# Editing a nanobody against a RidA family protein

The target is a RidA family protein from Agromyces tardus, or possibly one domain of it. Its site combines a largely hydrophobic helical surface with charged helix and loop residues.

Target sequence: MGGQVPSPVGFPGDATVRRIADVTITIDTASVDEGGRFVHADDAVAQLCLALVRLEAELTARGLGLSDVVRMRVLAVDPNEAAELADLALERFQPIGAAPEIRCLHVGRMTSPGMLVALSADVTDTTLDREPDESDHEPKD

Starting nanobody: QVQLQESGGGLVQAGGSLRLSCAASGNPRSTLVLGWYRQAPGKEREFVAAISQKRSTYYADSVKGRFTISRDNAKNTVYLQMNSLKPEDTAVYYCASLVSNYWGQGTQVTVSS

A model of the two together, with the target as the first chain:
Amino acid sequence: MGGQVPSPVGFPGDATVRRIADVTITIDTASVDEGGRFVHADDAVAQLCLALVRLEAELTARGLGLSDVVRMRVLAVDPNEAAELADLALERFQPIGAAPEIRCLHVGRMTSPGMLVALSADVTDTTLDREPDESDHEPKD
Amino acid sequence: QVQLQESGGGLVQAGGSLRLSCAASGNPRSTLVLGWYRQAPGKEREFVAAISQKRSTYYADSVKGRFTISRDNAKNTVYLQMNSLKPEDTAVYYCASLVSNYWGQGTQVTVSS
Repeated sequence: MGGQVPSPVGFPGDATVRRIADVTITIDTASVDEGGRFVHADDAVAQLCLALVRLEAELTARGLGLSDVVRMRVLAVDPNEAAELADLALERFQPIGAAPEIRCLHVGRMTSPGMLVALSADVTDTTLDREPDESDHEPKD
Repeated sequence: QVQLQESGGGLVQAGGSLRLSCAASGNPRSTLVLGWYRQAPGKEREFVAAISQKRSTYYADSVKGRFTISRDNAKNTVYLQMNSLKPEDTAVYYCASLVSNYWGQGTQVTVSS
């Protein structure tokens, strides 16, 4: 084409291009603290729960929530645990009535010894398009 | 599935200490990771601390160094020791199953200036 892209630095096309339609972002979390230090070595369920807590915190910082997660990949080192870990992750969403697509993926290795699970979530970022306004619409009869 | 009963809330002066307890019962899977959330009036519920059945712990930055979570697996009970309390810690504290995303009725903690 594709080589028809004018990339003039300083023209409005470079600075004004934005996607206003529904934007999907990907958030990756693992069992690390805010300083990036790996925690919960050899405890896959604790690692999963912390990765979910961190995902929720990142969503909240963006004005979003777990209900905005459309898809999630549970990356697991042990294939014998992957399905159970995905089932546990799905339980986190059930009380809020959300049903993201959850897949478990076997990965050969992670970079930290004792790291057994990580998450990658695709999230619809509706704050770029419009705020959900059901609360603004007055649910009063 | 899981019942979570909090206790130990109350009124305390800034700089003081309080210990919350949470008795858990029901599905053992739901007690694999237990923790605490809190909600101040007009604010979103926020994560405080969690502990696994293997006693691995994690804390929100806002409470790290001041709060300690622990558990007694024989009693299926989790504790939150809160030291150096600040007025900003005033909230309803909820015990939660982080696996099943269920929580109890909450216990009020009020920290006066």

Nothing here has been assayed: all structures and effects on binding are a model's predictions. Numbering is sequential along each chain. Every edit is on the binder, and each mutant is compared with the parent, the best design so far.

1. What do V99R and N101Q do in CDR3, where V99 touches target E91, and N101 touches target P95 and hydrogen-bonds to the target's R92 backbone? Predicted affinity decreases sharply. The model cannot place the mutant reliably, so contacts offer no explanation.

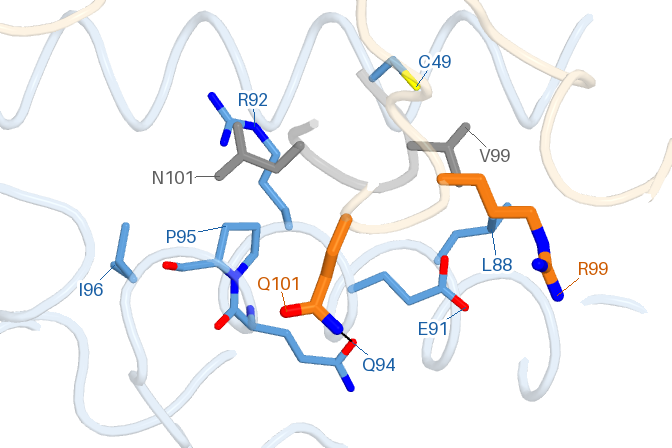
V99R and N101Q near target E91, R92 and P95, with old side chains gray, new ones orange and target residues blue. Only one of the repeated predictions is pictured each time, with dashes for its possible hydrogen bonds; the text follows the consensus of the predictions, so the two can differ.

2. In CDR2, Y58 rests against target D33, H40 and L50, while S100 in CDR3 grazes target E91 and P95. How do Y58Q and S100W fare? They are predicted to strengthen binding, and both are carried forward. Q58 meets target V39 and L50, W100 covers target L88, and framework D61 gains a salt bridge to target R37. Either added hydrophobic contact or a better-seated CDR2 could contribute.

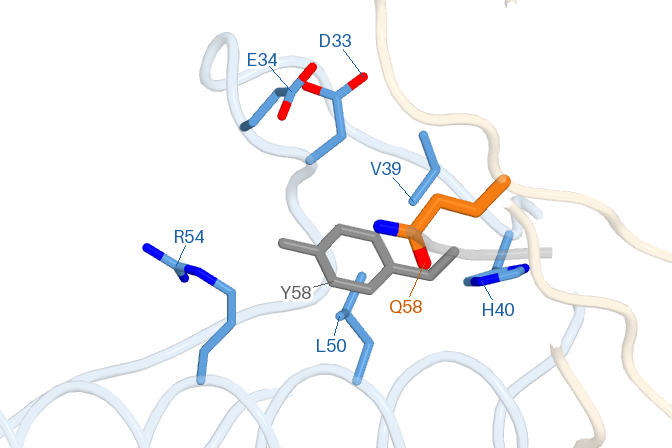
Y58Q beside target D33, V39, H40 and L50.

3. What follows from L32V and S52Y, given that L32 in CDR1 touches target V45 and L88, and S52 in CDR2 hydrogen-bonds to target D43? Predicted affinity is far lower, with no dependable pose. Valine may fall short of its partners, or tyrosine may crowd the aspartate.

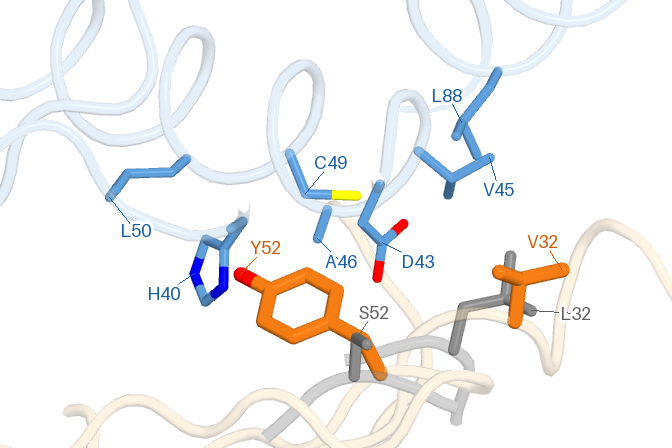
L32V and S52Y near target D43, V45 and L88.

4. R29 in CDR1 forms a salt bridge with target E91, and S56 in CDR2 hydrogen-bonds to target H40 and D43. What do R29S and S56T change? The pair is predicted to be neutral, and the parent stays. S29 hydrogen-bonds to E91, and T56 keeps both partners, suggesting that these hydroxyls preserve the polar pairing.

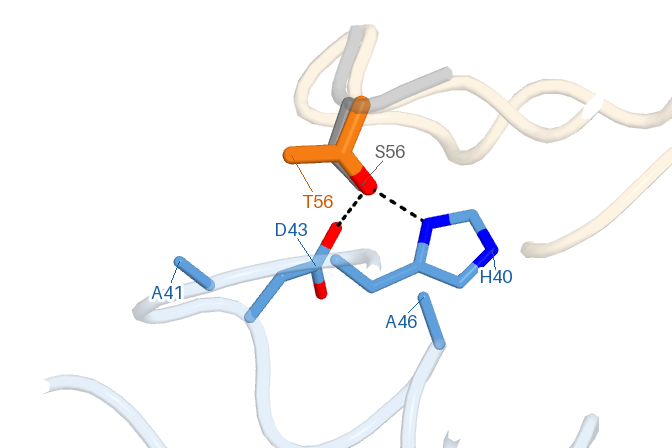
S56T beside target H40 and D43.

5. What happens when Q58Y restores tyrosine in place of the glutamine touching target V39 and L50? This is predicted to weaken binding greatly. The ring returns to target D33 and H40, and binder D61 loses its salt bridge to target R37. This single edit shows that the model prefers glutamine here, perhaps because the ring keeps the neighboring framework from settling against the target loop.

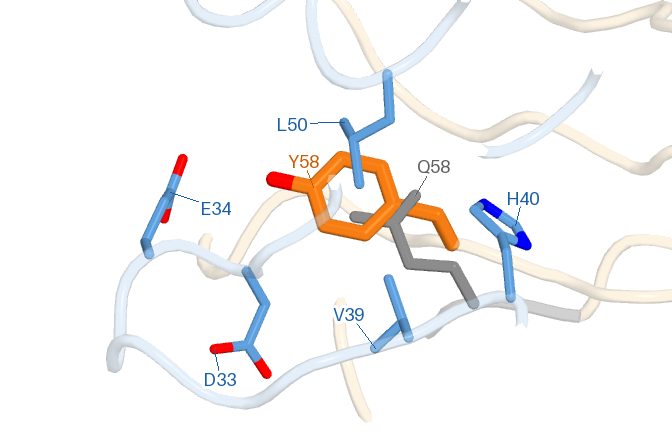
Q58Y among target D33, V39, H40 and L50.

6. How do R29K and S56Y fare, replacing the arginine paired with target E91 and the serine bonded to target H40 and D43? They are predicted to be strongly deleterious, and no trustworthy complex emerges. Lysine keeps the charge, so tyrosine's bulk is the likelier cause, though neither edit is isolated.

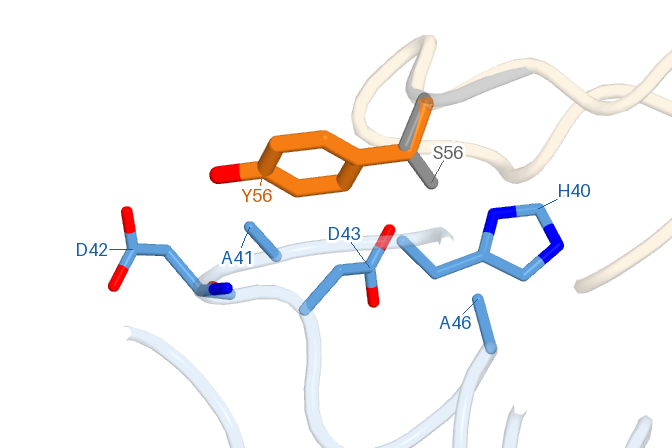
S56Y, overlaid on the parent's pose, near target H40 and D43.

7. Binder S52 and S56 both hydrogen-bond to target D43, and S56 also to target H40. What comes of S52V with S56A? Predicted affinity decreases steeply, and the binder's placement is uncertain. Neither new side chain can hydrogen-bond, which probably leaves the aspartate short of partners.

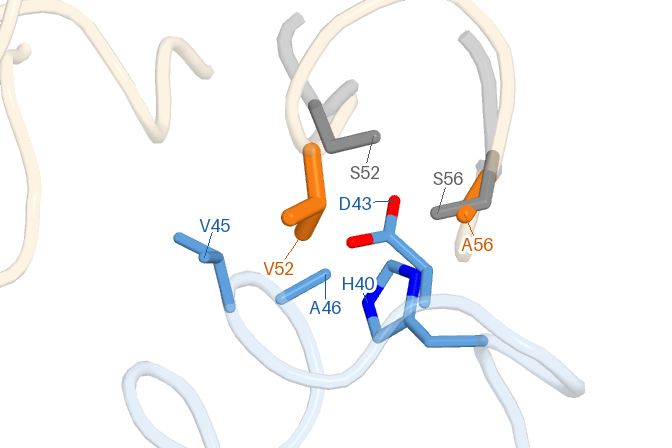
S52V and S56A, overlaid on the parent's pose, near target H40 and D43.

8. What does L98R do at a CDR3 position that has no lasting target contact in the parent? Predicted affinity increases, and the edit is kept. R98 lies against target V53, while binder R29 reaches target L88 and binder K54 bonds to the backbone of target D42. Arginine's long stem may supply reach that leucine lacks; no salt bridge appears for it.

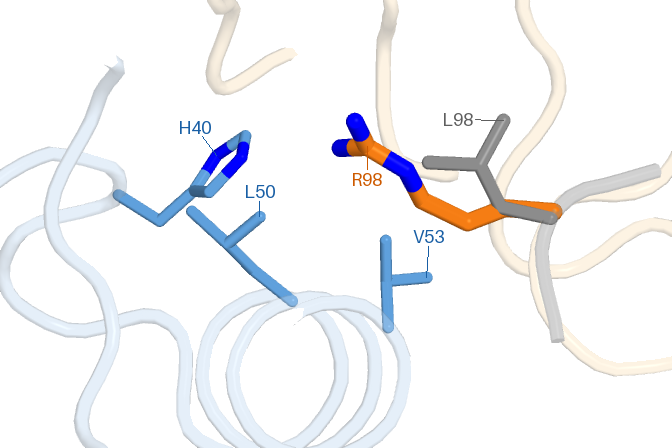
L98R near target H40, L50 and V53.

9. In CDR1, V33 touches target A46 and C49, while binder Q58 touches target V39 and L50. What is the effect of V33S and Q58M? Predicted affinity is much lower. S33 retains only C49, M58 trades V39 for target D33, and binder S56 loses its bond to target D43. Thinner hydrophobic packing and a disturbed CDR2 are both plausible causes.

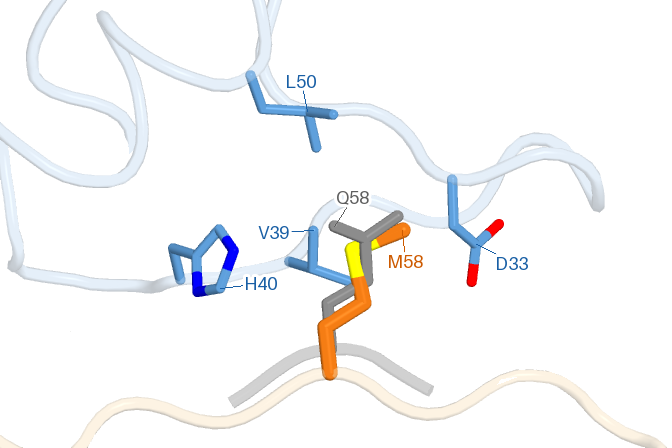
Q58M among target D33, V39, H40 and L50.

10. What if S56K replaces the serine bonded to target H40 and D43, while R98L replaces the arginine against target V53? The pair is predicted to weaken binding severely, leaving no reliable pose. Earlier parents dock with L98, which casts suspicion on fitting a long lysine into serine's place.

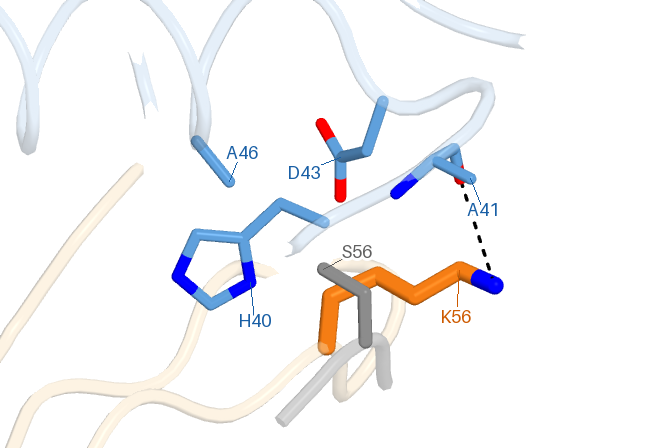
S56K beside target H40 and D43.

11. Binder R98 touches target V53, and W100 lies on target C49 and L88 while hydrogen-bonding to target E91. How do R98F and W100S perform? They are predicted to be highly deleterious. F98 reaches C49, V53 and, through a backbone bond, target R92, but S100 only skims the surface. Phenylalanine's contacts apparently cannot offset what the pair removes.

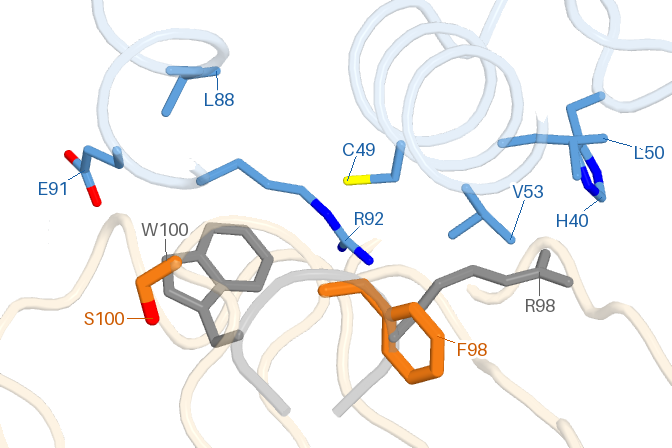
R98F and W100S near target C49, V53, L88, E91 and R92.

12. What does S56H alone do where serine bonds to target H40 and D43? Predicted affinity decreases greatly. Histidine bonds to D43 and the backbone of target A41 but loses H40, and binder Q58 leaves target V39. Hydrogen bonding alone seems insufficient: a small hydroxyl probably fits this loop better than a ring.

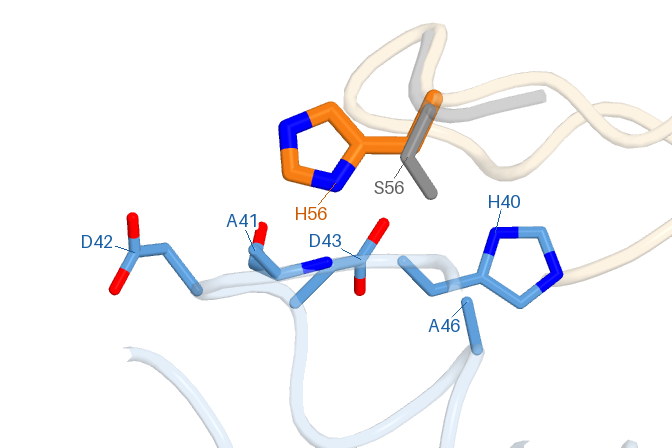
S56H beside target H40, A41 and D43.

13. With binder S52 bonded to target D43 and R98 resting on target V53, what do S52N and R98T bring? Predicted affinity is far lower, and the model settles on no convincing arrangement. The amide may miss serine's bonding geometry, or threonine may be too short.

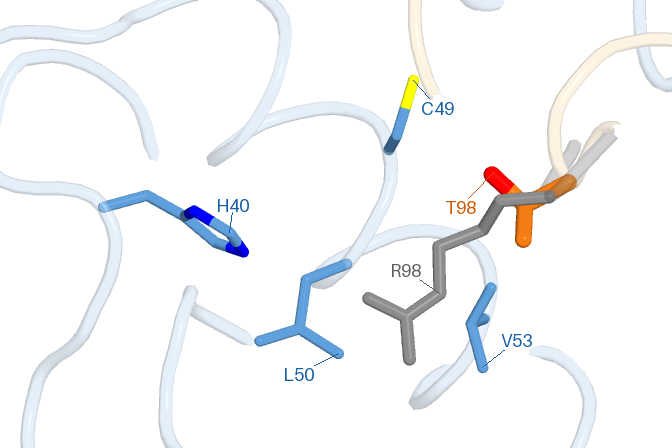
R98T, overlaid on the parent's pose, near target C49, L50 and V53.

14. How do Q58I and W100L fare, when Q58 touches target V39 and L50, and W100 engages target C49, L88 and E91? They are predicted to weaken binding. I58 shifts to target D33 and H40, and L100 keeps only E91. Both withdraw from hydrophobic partners, which may explain the decline.

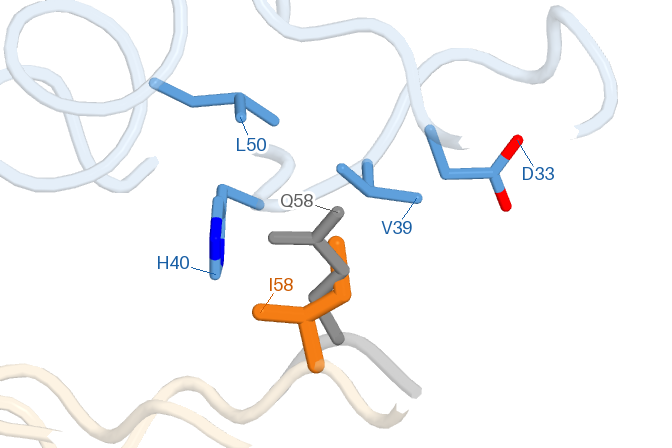
Q58I among target D33, V39, H40 and L50.

15. Binder R29 now forms salt bridges with target E84 and E91 and leans on target L88. What does R29F do? It is predicted to be strongly deleterious. The ring touches L88 and E91, but the salt bridges vanish. Since serine is tolerated in mutant 4, this acidic patch may need a polar partner more than a positive charge as such.

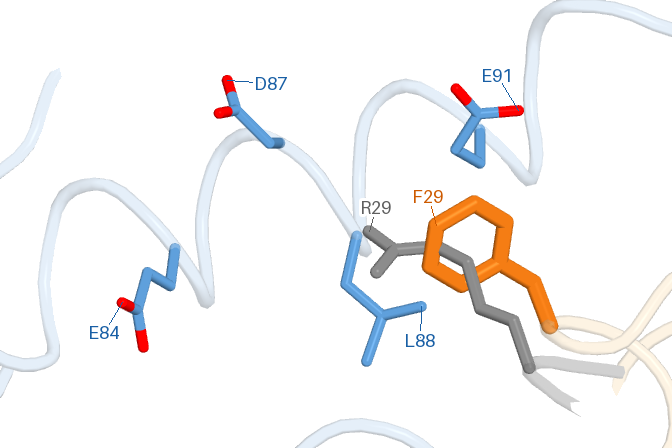
R29F near target E84, D87, L88 and E91.

16. S30 in CDR1 has no persistent contact, while binder W100 engages target C49, L88 and E91. What results from S30L and W100A? The pair is predicted to be beneficial and joins the parent. L30 and A100 both touch E91, binder R29 gains a salt bridge to target D87, and binder L32 and V33 regain target L88 and V45, respectively. CDR1 may sit more snugly, though neither edit can take sole credit.

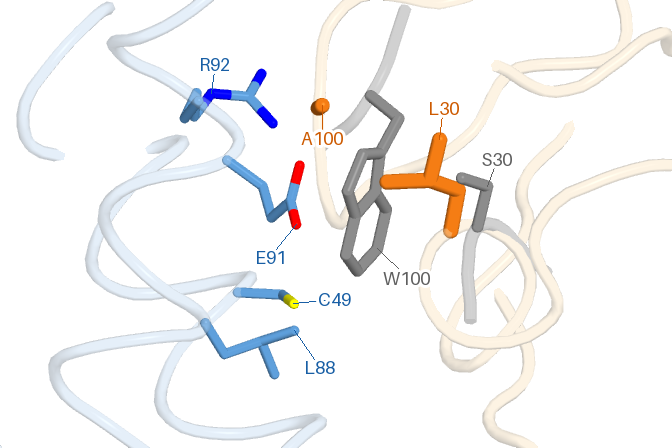
S30L and W100A near target C49, L88, E91 and R92.

17. What about Q58N and R98I, where Q58 touches target L50, and R98 touches target V53 and makes a backbone hydrogen bond with target R92? Predicted affinity decreases sharply. N58 hardly reaches the target, and I98 keeps the backbone bond but trades V53 for target C49. Both side chains may simply be too short.

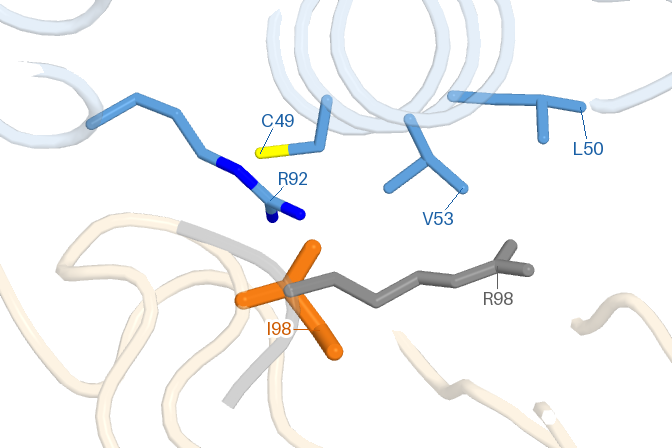
R98I near target C49, V53 and R92.

18. Binder R98 meets target V53 and R92, and V99 nestles against target C49, L88 and E91. What do R98K and V99Q do? Predicted affinity is lower. K98 keeps V53 but loses the backbone bond to R92, and Q99 makes only glancing contact. Lysine may imitate arginine imperfectly, or a polar amide may suit the hydrophobic patch poorly.

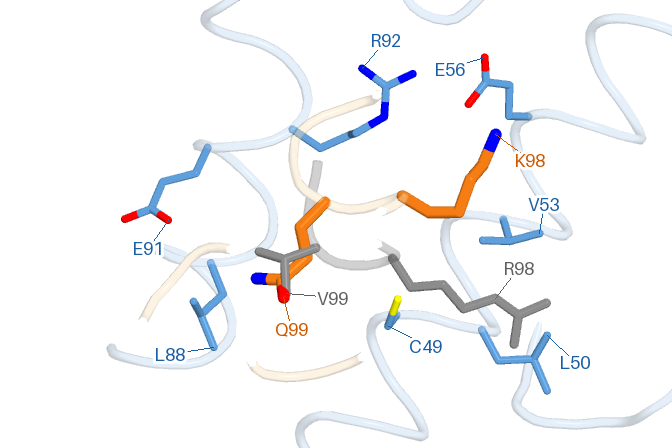
R98K and V99Q near target C49, V53, L88 and R92.

The best design is mutant 16, which differs from the start by S30L, Y58Q, L98R and S100A. Its predicted affinity is far higher than the start's, and its interface is modelled with confidence.

Final sequence: QVQLQESGGGLVQAGGSLRLSCAASGNPRLTLVLGWYRQAPGKEREFVAAISQKRSTQYADSVKGRFTISRDNAKNTVYLQMNSLKPEDTAVYYCASRVANYWGQGTQVTVSS

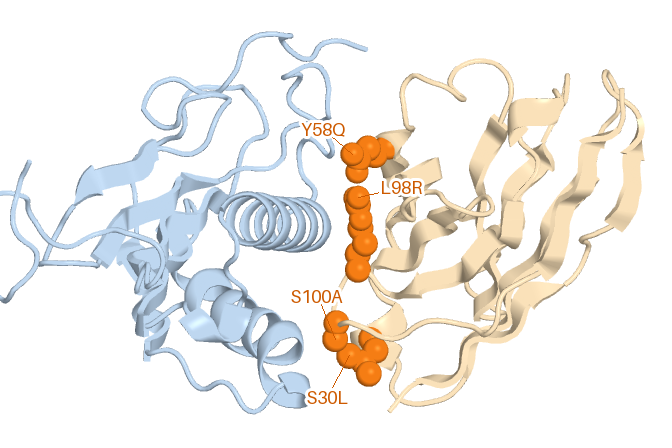
The final complex, with the target pale blue, the binder pale orange and side chains that differ from the start as orange spheres.

Against the target loop bearing H40 and D43, the predictions favor small hydroxyl side chains: serine at binder position 52, and serine or threonine at 56. Every mutant with anything else there fares much worse, although only S56H is tested alone. At binder position 58 they favor glutamine against target L50, clearly over tyrosine and tentatively over methionine, isoleucine and asparagine.

On the helices, the predictions favor hydrophobic binder residues L32, V33 and V99 covering target V45, A46, C49 and L88, with a long arginine at 98 reaching target V53. Near target D87 and E91, they favor a polar residue at binder position 29, where arginine makes salt bridges. Binder L30 and A100 are supported only as a pair. The changes to avoid are crowding or removing the CDR2 hydroxyls, putting phenylalanine against the acidic patch and, less certainly, shortening residue 98 or making the hydrophobic contacts polar.